Engineer: The target is a T9SS type A sorting domain-containing protein from Bacteroidota, possibly just one domain of it. The binder is a nanobody, and both chains are numbered sequentially.

Target: MKRFLLIISFILLTALTSKGQSNREPSPDAVQRIMKFYPNPATTFIKAEFQKNFNAGYTLQIINFIGKQVYEAKNVNSSTTLDLSSYNRGVYIYQLKDPSGKVIESGKFQVSK

Starting nanobody: QVQLVESGGGSVQAGGSLRLSCAASGYTLSKYAVAWFRQAPGKGDERVAVIKPGGDYTNYADSVKGRFTISQDNAKNTVYLQMNSLKPEDTALYYCASQKEDEGGDGDVNWGQGTQVTVSS

Predicted complex (target, then binder):
């Protein structure tokens, strides 16, 4: 029940730009995510792909729920597959940083096992 | 049945303050790390603050350091987010989650549904 409710909530937040589900419109000037992480929830692997604005010199950092770094890729490729077999279950936060170290996008994914 | 419920959201003018509550039922929240997240259009999900079990560790996103404070009240089974000096860019759906953060163990993640905060200029 909680997992179903969470899935519906995230789908509604990421897929809708209006209250009406039957009226799917392109979001005018909607900010699209730079990176897509999938599958989410993930089990043994997750793929991180640039959707737009790929640029050499970006850093992808992943931190766990309390803020401890568990992954870093400087000069991240436009597509990276991460092996999650050693990751604990739980929520992870990704941060995409520009060359100056500023976080330009963040998001989360869940490891389910 | 376990549950996390947020409250305290609302509308406020820039410079104002709000306190959000994350109350648990069906389990003891103080045994878990608790984090506040926010989701705003075009920004994705941001973890805003986290507090470890026992309250001796906190961590904040750079965007809120010095303005937001996470705290716990174990007698009420509740975690708070005090938000001061609010800015329009703090407008978001705020939601909490609890997770057991132990490198040697599994953690169950419990999510709240969120409370809306709107900051107008």
């Amino acid at each position: 029940m909680k997992r179903f409710l969470l899935i519906i909530s995230f789908i509604l937040l990421t897929a809708l730009t209006s209250k009406g589900q039957s009226n799917r419109e392109p979001s005018p000037d909607a900010v699209q995510r730079i990176m897509k992480f999938y599958p989410n929830p993930a089990t043994t692997f997750i793929k991180a792909e640039f959707q737009k604005n790929f640029n050499a010199g970006y850093t992808l950092q992943i931190i766990n729920f309390i803020g401890k770094q568990v992954y870093e890729a400087k000069n991240v490729n436009s597509s990276t597959t991460l092996d999650l077999s050693s990751y604990n279950r739980g929520v992870y936060i990704y941060q995409l940083k520009d060359p100056s170290g500023k976080v330009i996008e963040s998001g989360k994914f869940q490891v389910s096992k | 049945q376990v549950q996390l419920v947020e409250s305290g959201g609302g509308s406020v003018q820039a410079g104002g303050s709000l306190r959000l509550s994350c109350a648990a039922s069906g389990y003891t929240l103080s045994k878990y790390a608790v984090a506040w997240f926010r989701q705003a259009p075009g920004k994705g999900d941001e973890r805003v603050a986290v507090i470890k079990p026992g309250g001796d560790y906190t961590n904040y996103a750079d965007s809120v350091k010095g303005r937001f404070t996470i705290s716990q009240d174990n007698a009420k089974n509740t975690v708070y987010l005090q938000m001061n000096s609010l800015k329009p860019e703090d407008t978001a759906l705020y939601y909490c989650a609890s997770q057991k953060e132990d490198e040697g163990g599994d953690g169950d993640v419990n999510w709240g549904q969120g409370t809306q905060v709107t900051v107008s200029s």

Where is the site?

Analyst: It spans the target's F65/I66 loop, its N88 to I93 stretch and the strand around K108. All structures and outcomes here are unverified computational predictions. Each step modifies the parent sequence, the best design so far, which changes only when a variant beats it.

Engineer: The binder's CDR3 residues A97 and Q99 rest against target F65, and Q99 also contacts G90 and hydrogen-bonds to the V91 backbone. Does A97W/Q99Y weaken binding?

Analyst: Yes, it is predicted to weaken it greatly. No reliable complex emerges. Two large rings may crowd F65, though neither can be blamed individually.

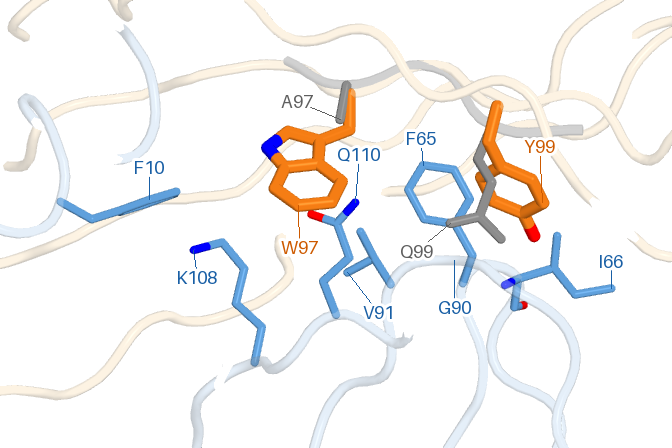
A97W/Q99Y on the parent's pose near target F65 and V91, with old side chains gray, new ones orange and target residues blue. Here and below, any dashes link polar atoms that lie close in one sampled model; the discussion ignores those that don't recur across predictions.

Engineer: V50 in CDR2 lies against target F65 and I66. I'm worried V50E/Q99V might wreck binding. Should I be?

Analyst: Yes, binding is predicted to worsen sharply, again without a dependable pose. Glutamate probably suits that greasy patch poorly, and valine cannot supply Q99's side-chain hydrogen bond.

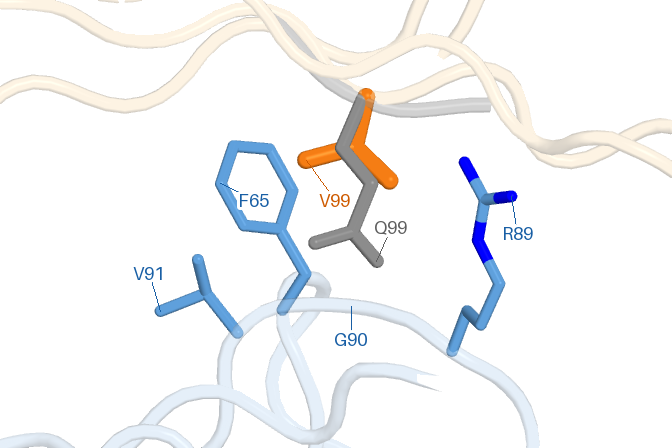
Q99V on the parent's pose, near target F65 and V91.

Engineer: In CDR3, G104 grazes target N88, and D108 forms a salt bridge with target R89. Might G104P/D108W be expected to bind more poorly?

Analyst: No; binding should be similar. Proline brushes R89 and tryptophan finds no stable partner, so the salt bridge looks dispensable.

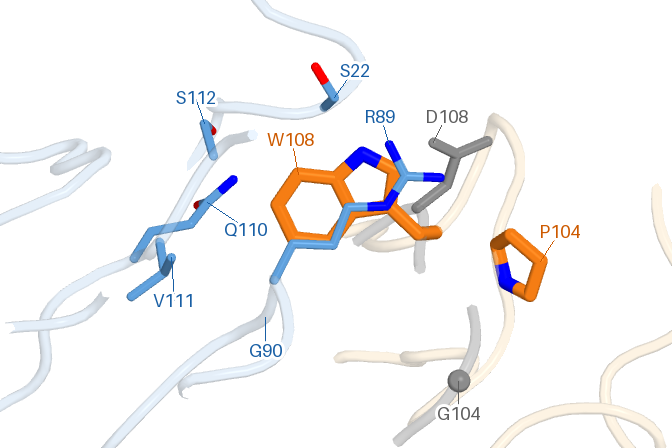
G104P/D108W near target R89, with the parent laid onto the new pose.

Engineer: V34 in CDR1 skims target F65, while K52 in CDR2 leans on target I66. Does V34W/K52W weaken binding?

Analyst: Yes, severely, in the prediction. The tryptophans keep those contacts, but the binder shifts and its Y57 loses a hydrogen bond to the I66 backbone. Their bulk may prevent proper seating.

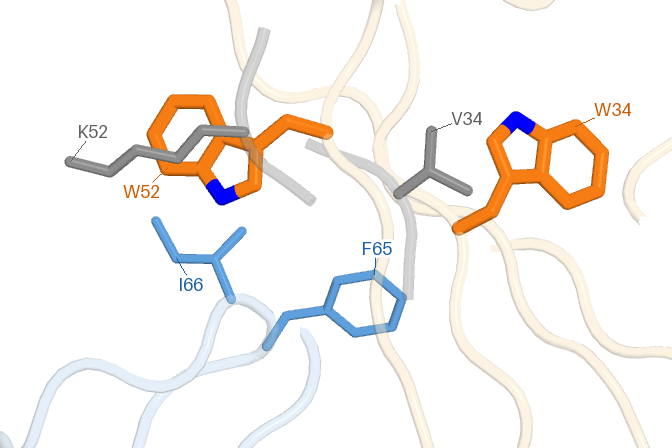
V34W/K52W beside target F65 and I66.

Engineer: E103 in CDR3 has a salt bridge to target K68 and a backbone hydrogen bond to target N88. Should I worry about V50I/E103P, which also alters V50's F65/I66 contact?

Analyst: Yes, binding is predicted to worsen. I50 still covers both residues and P103 retains the backbone bond, but the salt bridge goes, the pose moves and Y57 again loses its bond. Even modest extra bulk beside I66 may be disruptive.

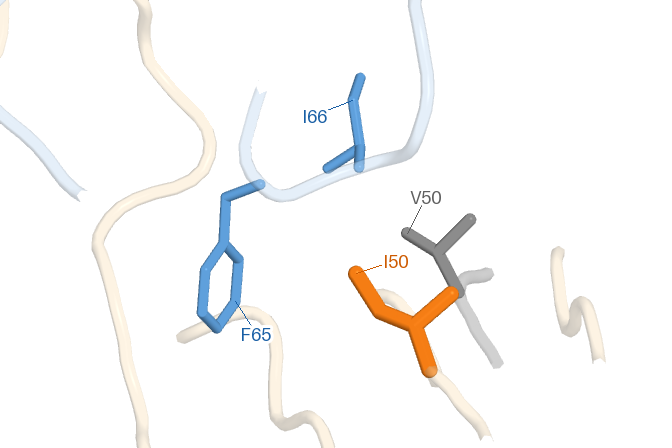
V50I beside target F65 and I66.

Engineer: The binder's A97 touches target F65, and its N110 in CDR3 has no regular partner. Might A97G/N110W bind more poorly?

Analyst: No; comparable binding is expected, despite a shifted pose. Glycine hardly reaches F65 and tryptophan stays unengaged, suggesting that A97's methyl group is not essential.

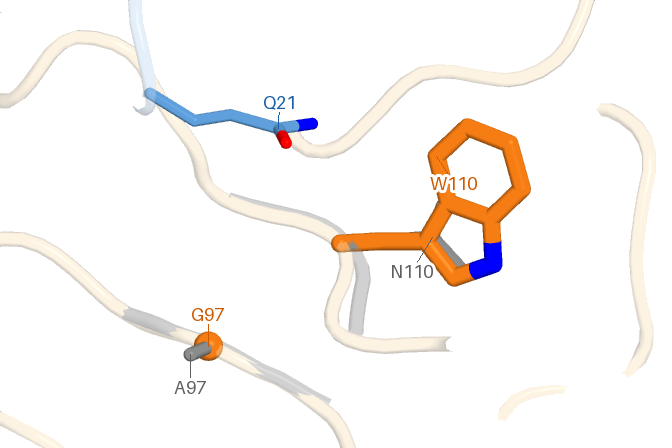
A97G/N110W near target Q21, with the parent laid onto the new pose.

Engineer: P53 in CDR2 makes no lasting contact, whereas E103 holds target K68 and N88. Does P53S/E103A weaken binding?

Analyst: No, it is predicted to strengthen it, and this becomes the parent sequence. The pose shifts, yet neither new residue steadily touches the target, so contacts don't explain the gain. The K68 salt bridge appears unnecessary.

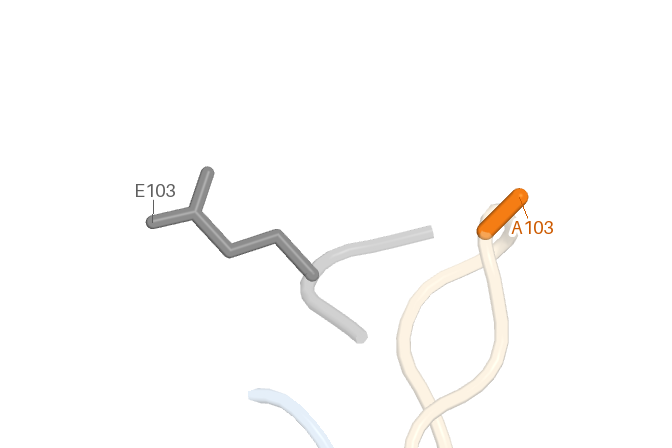
E103A, with the previous parent laid onto the new pose and no target residue near enough to draw.

Engineer: Y57 in CDR2 packs against target I66 and bonds to its backbone, as Q99 bonds to target V91. Should I fear Y57D/Q99K?

Analyst: Yes, predicted binding collapses, leaving no trustworthy pose. Both replacements put charge beside hydrophobic residues and probably sacrifice those hydrogen bonds.

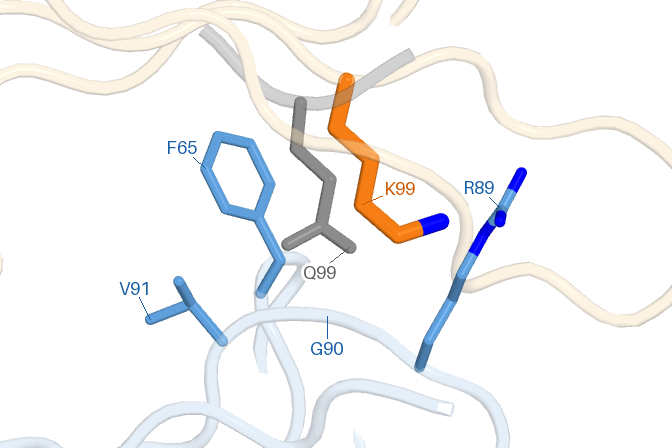
Q99K near target F65, G90 and V91.

Engineer: In CDR1, V34 grazes target F65 and A35 sits against it. Might V34A/A35G bind more poorly?

Analyst: Yes, poorer binding is expected. Both now only skim F65. Trimming them may loosen the pocket around its ring or the nanobody's own core.

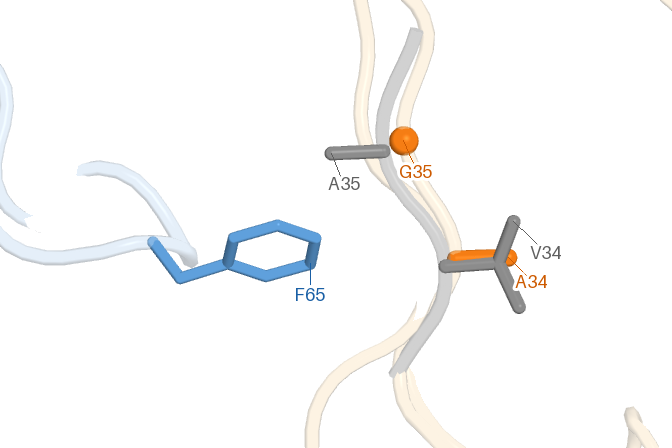
V34A/A35G beside target F65.

Engineer: The binder's D106, G107 and D108 in CDR3 each lightly touch target R89. Does D106L/G107L/D108E weaken binding?

Analyst: Yes, the prediction says so. L107 packs against target R89, G90 and Q110, and the binder's A103 gains a backbone bond to R89, but L106 and E108 disengage. Added contacts don't ensure improvement; losing glycine's flexibility may offset them.

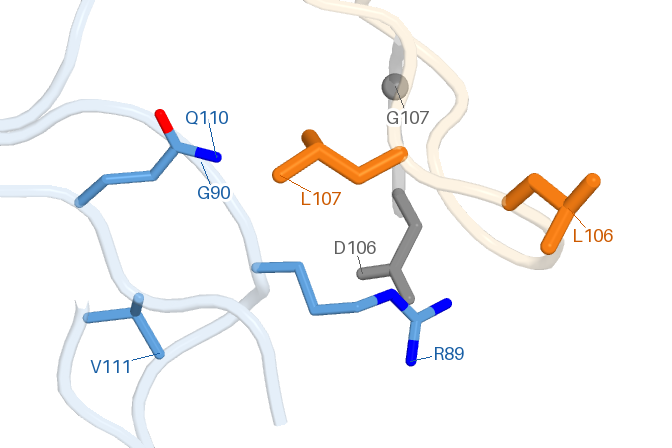
D106L/G107L near target R89, G90 and Q110, with the parent laid onto the new pose.

Engineer: Y57 grips target I66, and D108 brushes target R89. I'm worried about Y57W/D108L. Should I be?

Analyst: Yes, binding is predicted to decline. W57 still packs against I66 but loses the hydrogen bond, while L108 only grazes target N23. Tyrosine's hydroxyl is plausibly what is missed.

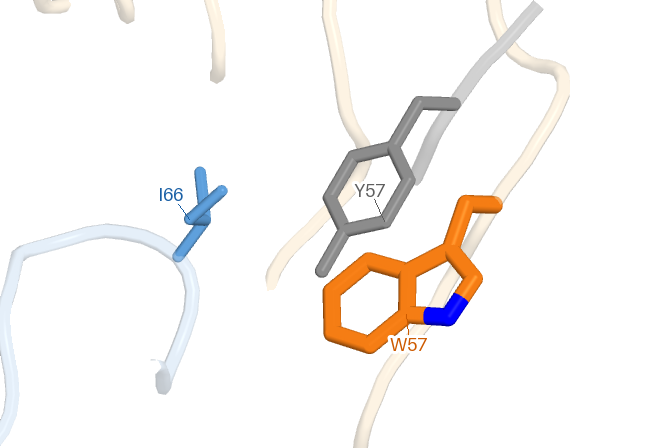
Y57W beside target I66.

Engineer: N59 in CDR2 lightly meets target I66 and G67, as D108 does R89. Might N59A/D108E bind more poorly?

Analyst: Yes, weaker binding is expected. A59 loses contact, E108 still just brushes R89, and the binder's V109 gains packing against target G90. These small changes offer no clear explanation.

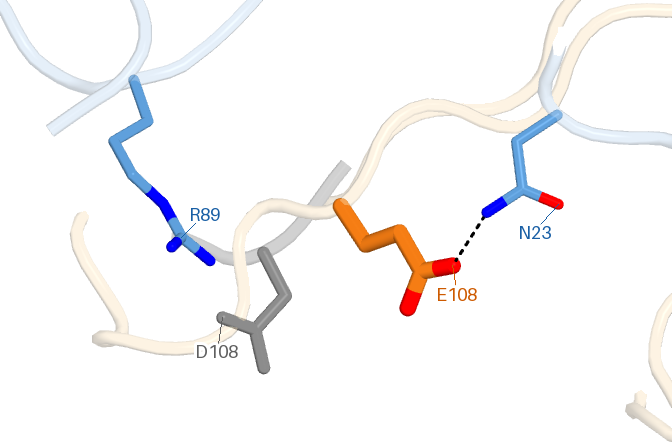
D108E near target N23 and R89.

Engineer: V34 skims target F65, and Q99 engages F65, G90 and V91. Does V34K/Q99V weaken binding?

Analyst: Yes, as modelled. K34 stays marginal, and V99 keeps only F65. Losing the V91 bond may hurt, as may lysine at a normally inward-facing position.

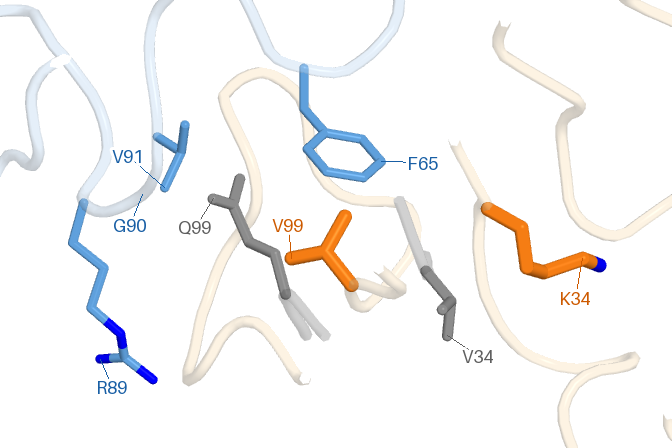
V34K/Q99V near target F65 and V91.

Engineer: A33 in CDR1 contacts target F65, K100 in CDR3 has no steady partner, and D108 grazes target R89. Could A33Q/K100H/D108L wreck binding?

Analyst: No, it should enhance it, giving a new parent sequence. Q33 reaches both F65 and I66, L108 packs against R89, and H100 stays free. The binder's Q39 gains a bond to the target's S27 backbone, and A103 packs against N88 and bonds to R89. Broader coverage may help, but the credit is collective, particularly as D108L also appeared in a losing variant.

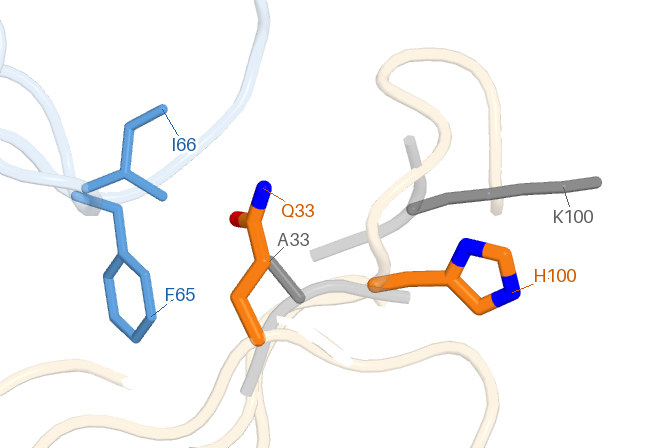
A33Q/K100H near target F65 and I66.

Engineer: A35 touches target F65, and A103 now holds target N88 and R89. Might A35I/A103D bind more poorly?

Analyst: Yes, poorer binding is expected. D103 bonds to N88 and packs there, but lets go of R89. I35 touches F65, while the binder's F37, R47 and A97 lose their contacts with it, suggesting that isoleucine displaces the ring.

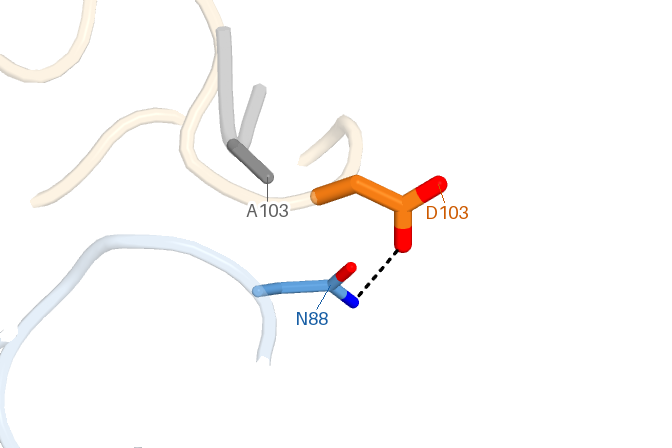
A103D beside target N88.

Engineer: A97 and Q99 flank target F65, with Q99 also reaching G90 and V91. Does A97V/Q99T weaken binding?

Analyst: Yes, a large loss is predicted. Both still touch F65, but threonine misses G90 and V91. The Q39 and A103 hydrogen bonds and L108's packing disappear too. Short, branched side chains may both crowd the pocket and fail to span it.

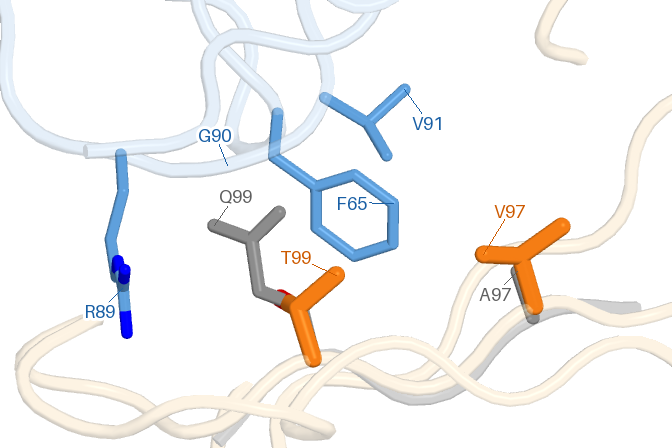
A97V/Q99T near target F65, G90 and V91.

Engineer: V34 grazes target F65, and G105 in CDR3 bonds through its backbone to target R89. Should I worry about V34I/G105Y?

Analyst: No, binding should improve, and this becomes the parent sequence. I34 and Y105 keep the same contacts, and the binder's G104 loses a backbone bond to R89. The interface doesn't explain the gain; better internal packing is one possibility.

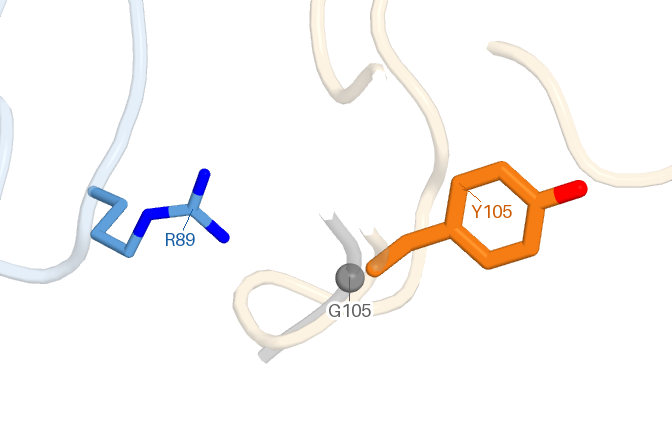
G105Y beside target R89.

Engineer: The binder's K52 rests on target I66, and its L108 on target R89. Might K52R/L108K bind more poorly?

Analyst: Yes, much poorer binding is expected. R52 scarcely reaches I66, and the new lysine disengages, perhaps repelled by R89. The binder's D45 gains packing against target K108, but its G42, L93 and A103 lose contacts with target D29, P26 and R89, respectively.

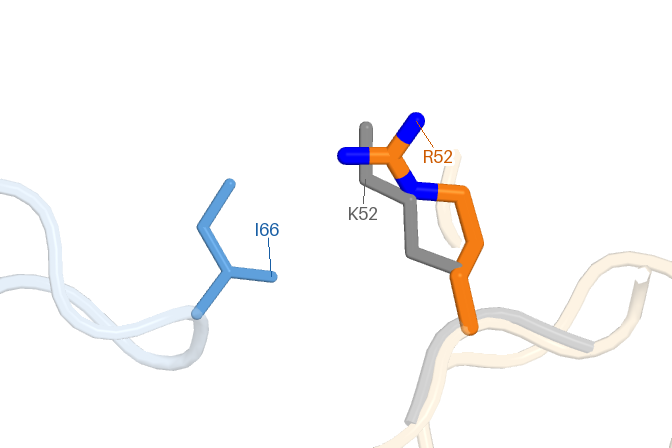
K52R near target I66, with the parent laid onto the new pose.

Engineer: Which design is best overall?

Analyst: The one carrying A33Q/V34I/P53S/K100H/E103A/G105Y/D108L. It is predicted to bind far better than the start, with a confidently modelled interface.

Final nanobody: QVQLVESGGGSVQAGGSLRLSCAASGYTLSKYQIAWFRQAPGKGDERVAVIKSGGDYTNYADSVKGRFTISQDNAKNTVYLQMNSLKPEDTALYYCASQHEDAGYDGLVNWGQGTQVTVSS

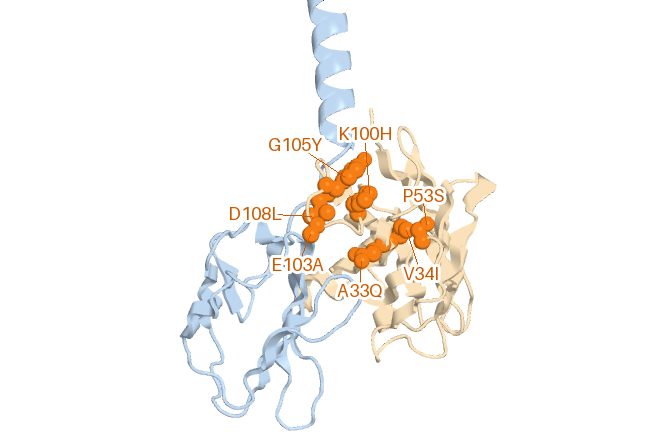
The final complex, with the target pale blue, the binder pale orange and changed side chains as orange spheres.

Engineer: What does this target want from a binder?

Analyst: The predictions favor a snug pocket around target F65 and I66: small alanines at binder positions 35 and 97, hydrophobic F37 and V50, and the longer Q33 and K52. They also favor side chains that hydrogen-bond to the target's backbone, with R47 reaching F65, Y57 reaching I66 and Q99 reaching V91.

Near target N88 and R89, uncharged A103, Y105 and L108 feature in the best design, and the original CDR3 salt bridges seem expendable. The framework, never varied here, supplies D45 to pair with target R33 and K108, plus Y95 and W111 to pack against that lysine.

Avoid crowding or hollowing out the F65 pocket, introducing charge against it, placing lysine beside target R89, or replacing binder Y57 or Q99. Since the replacements come in groups, these preferences remain inferences.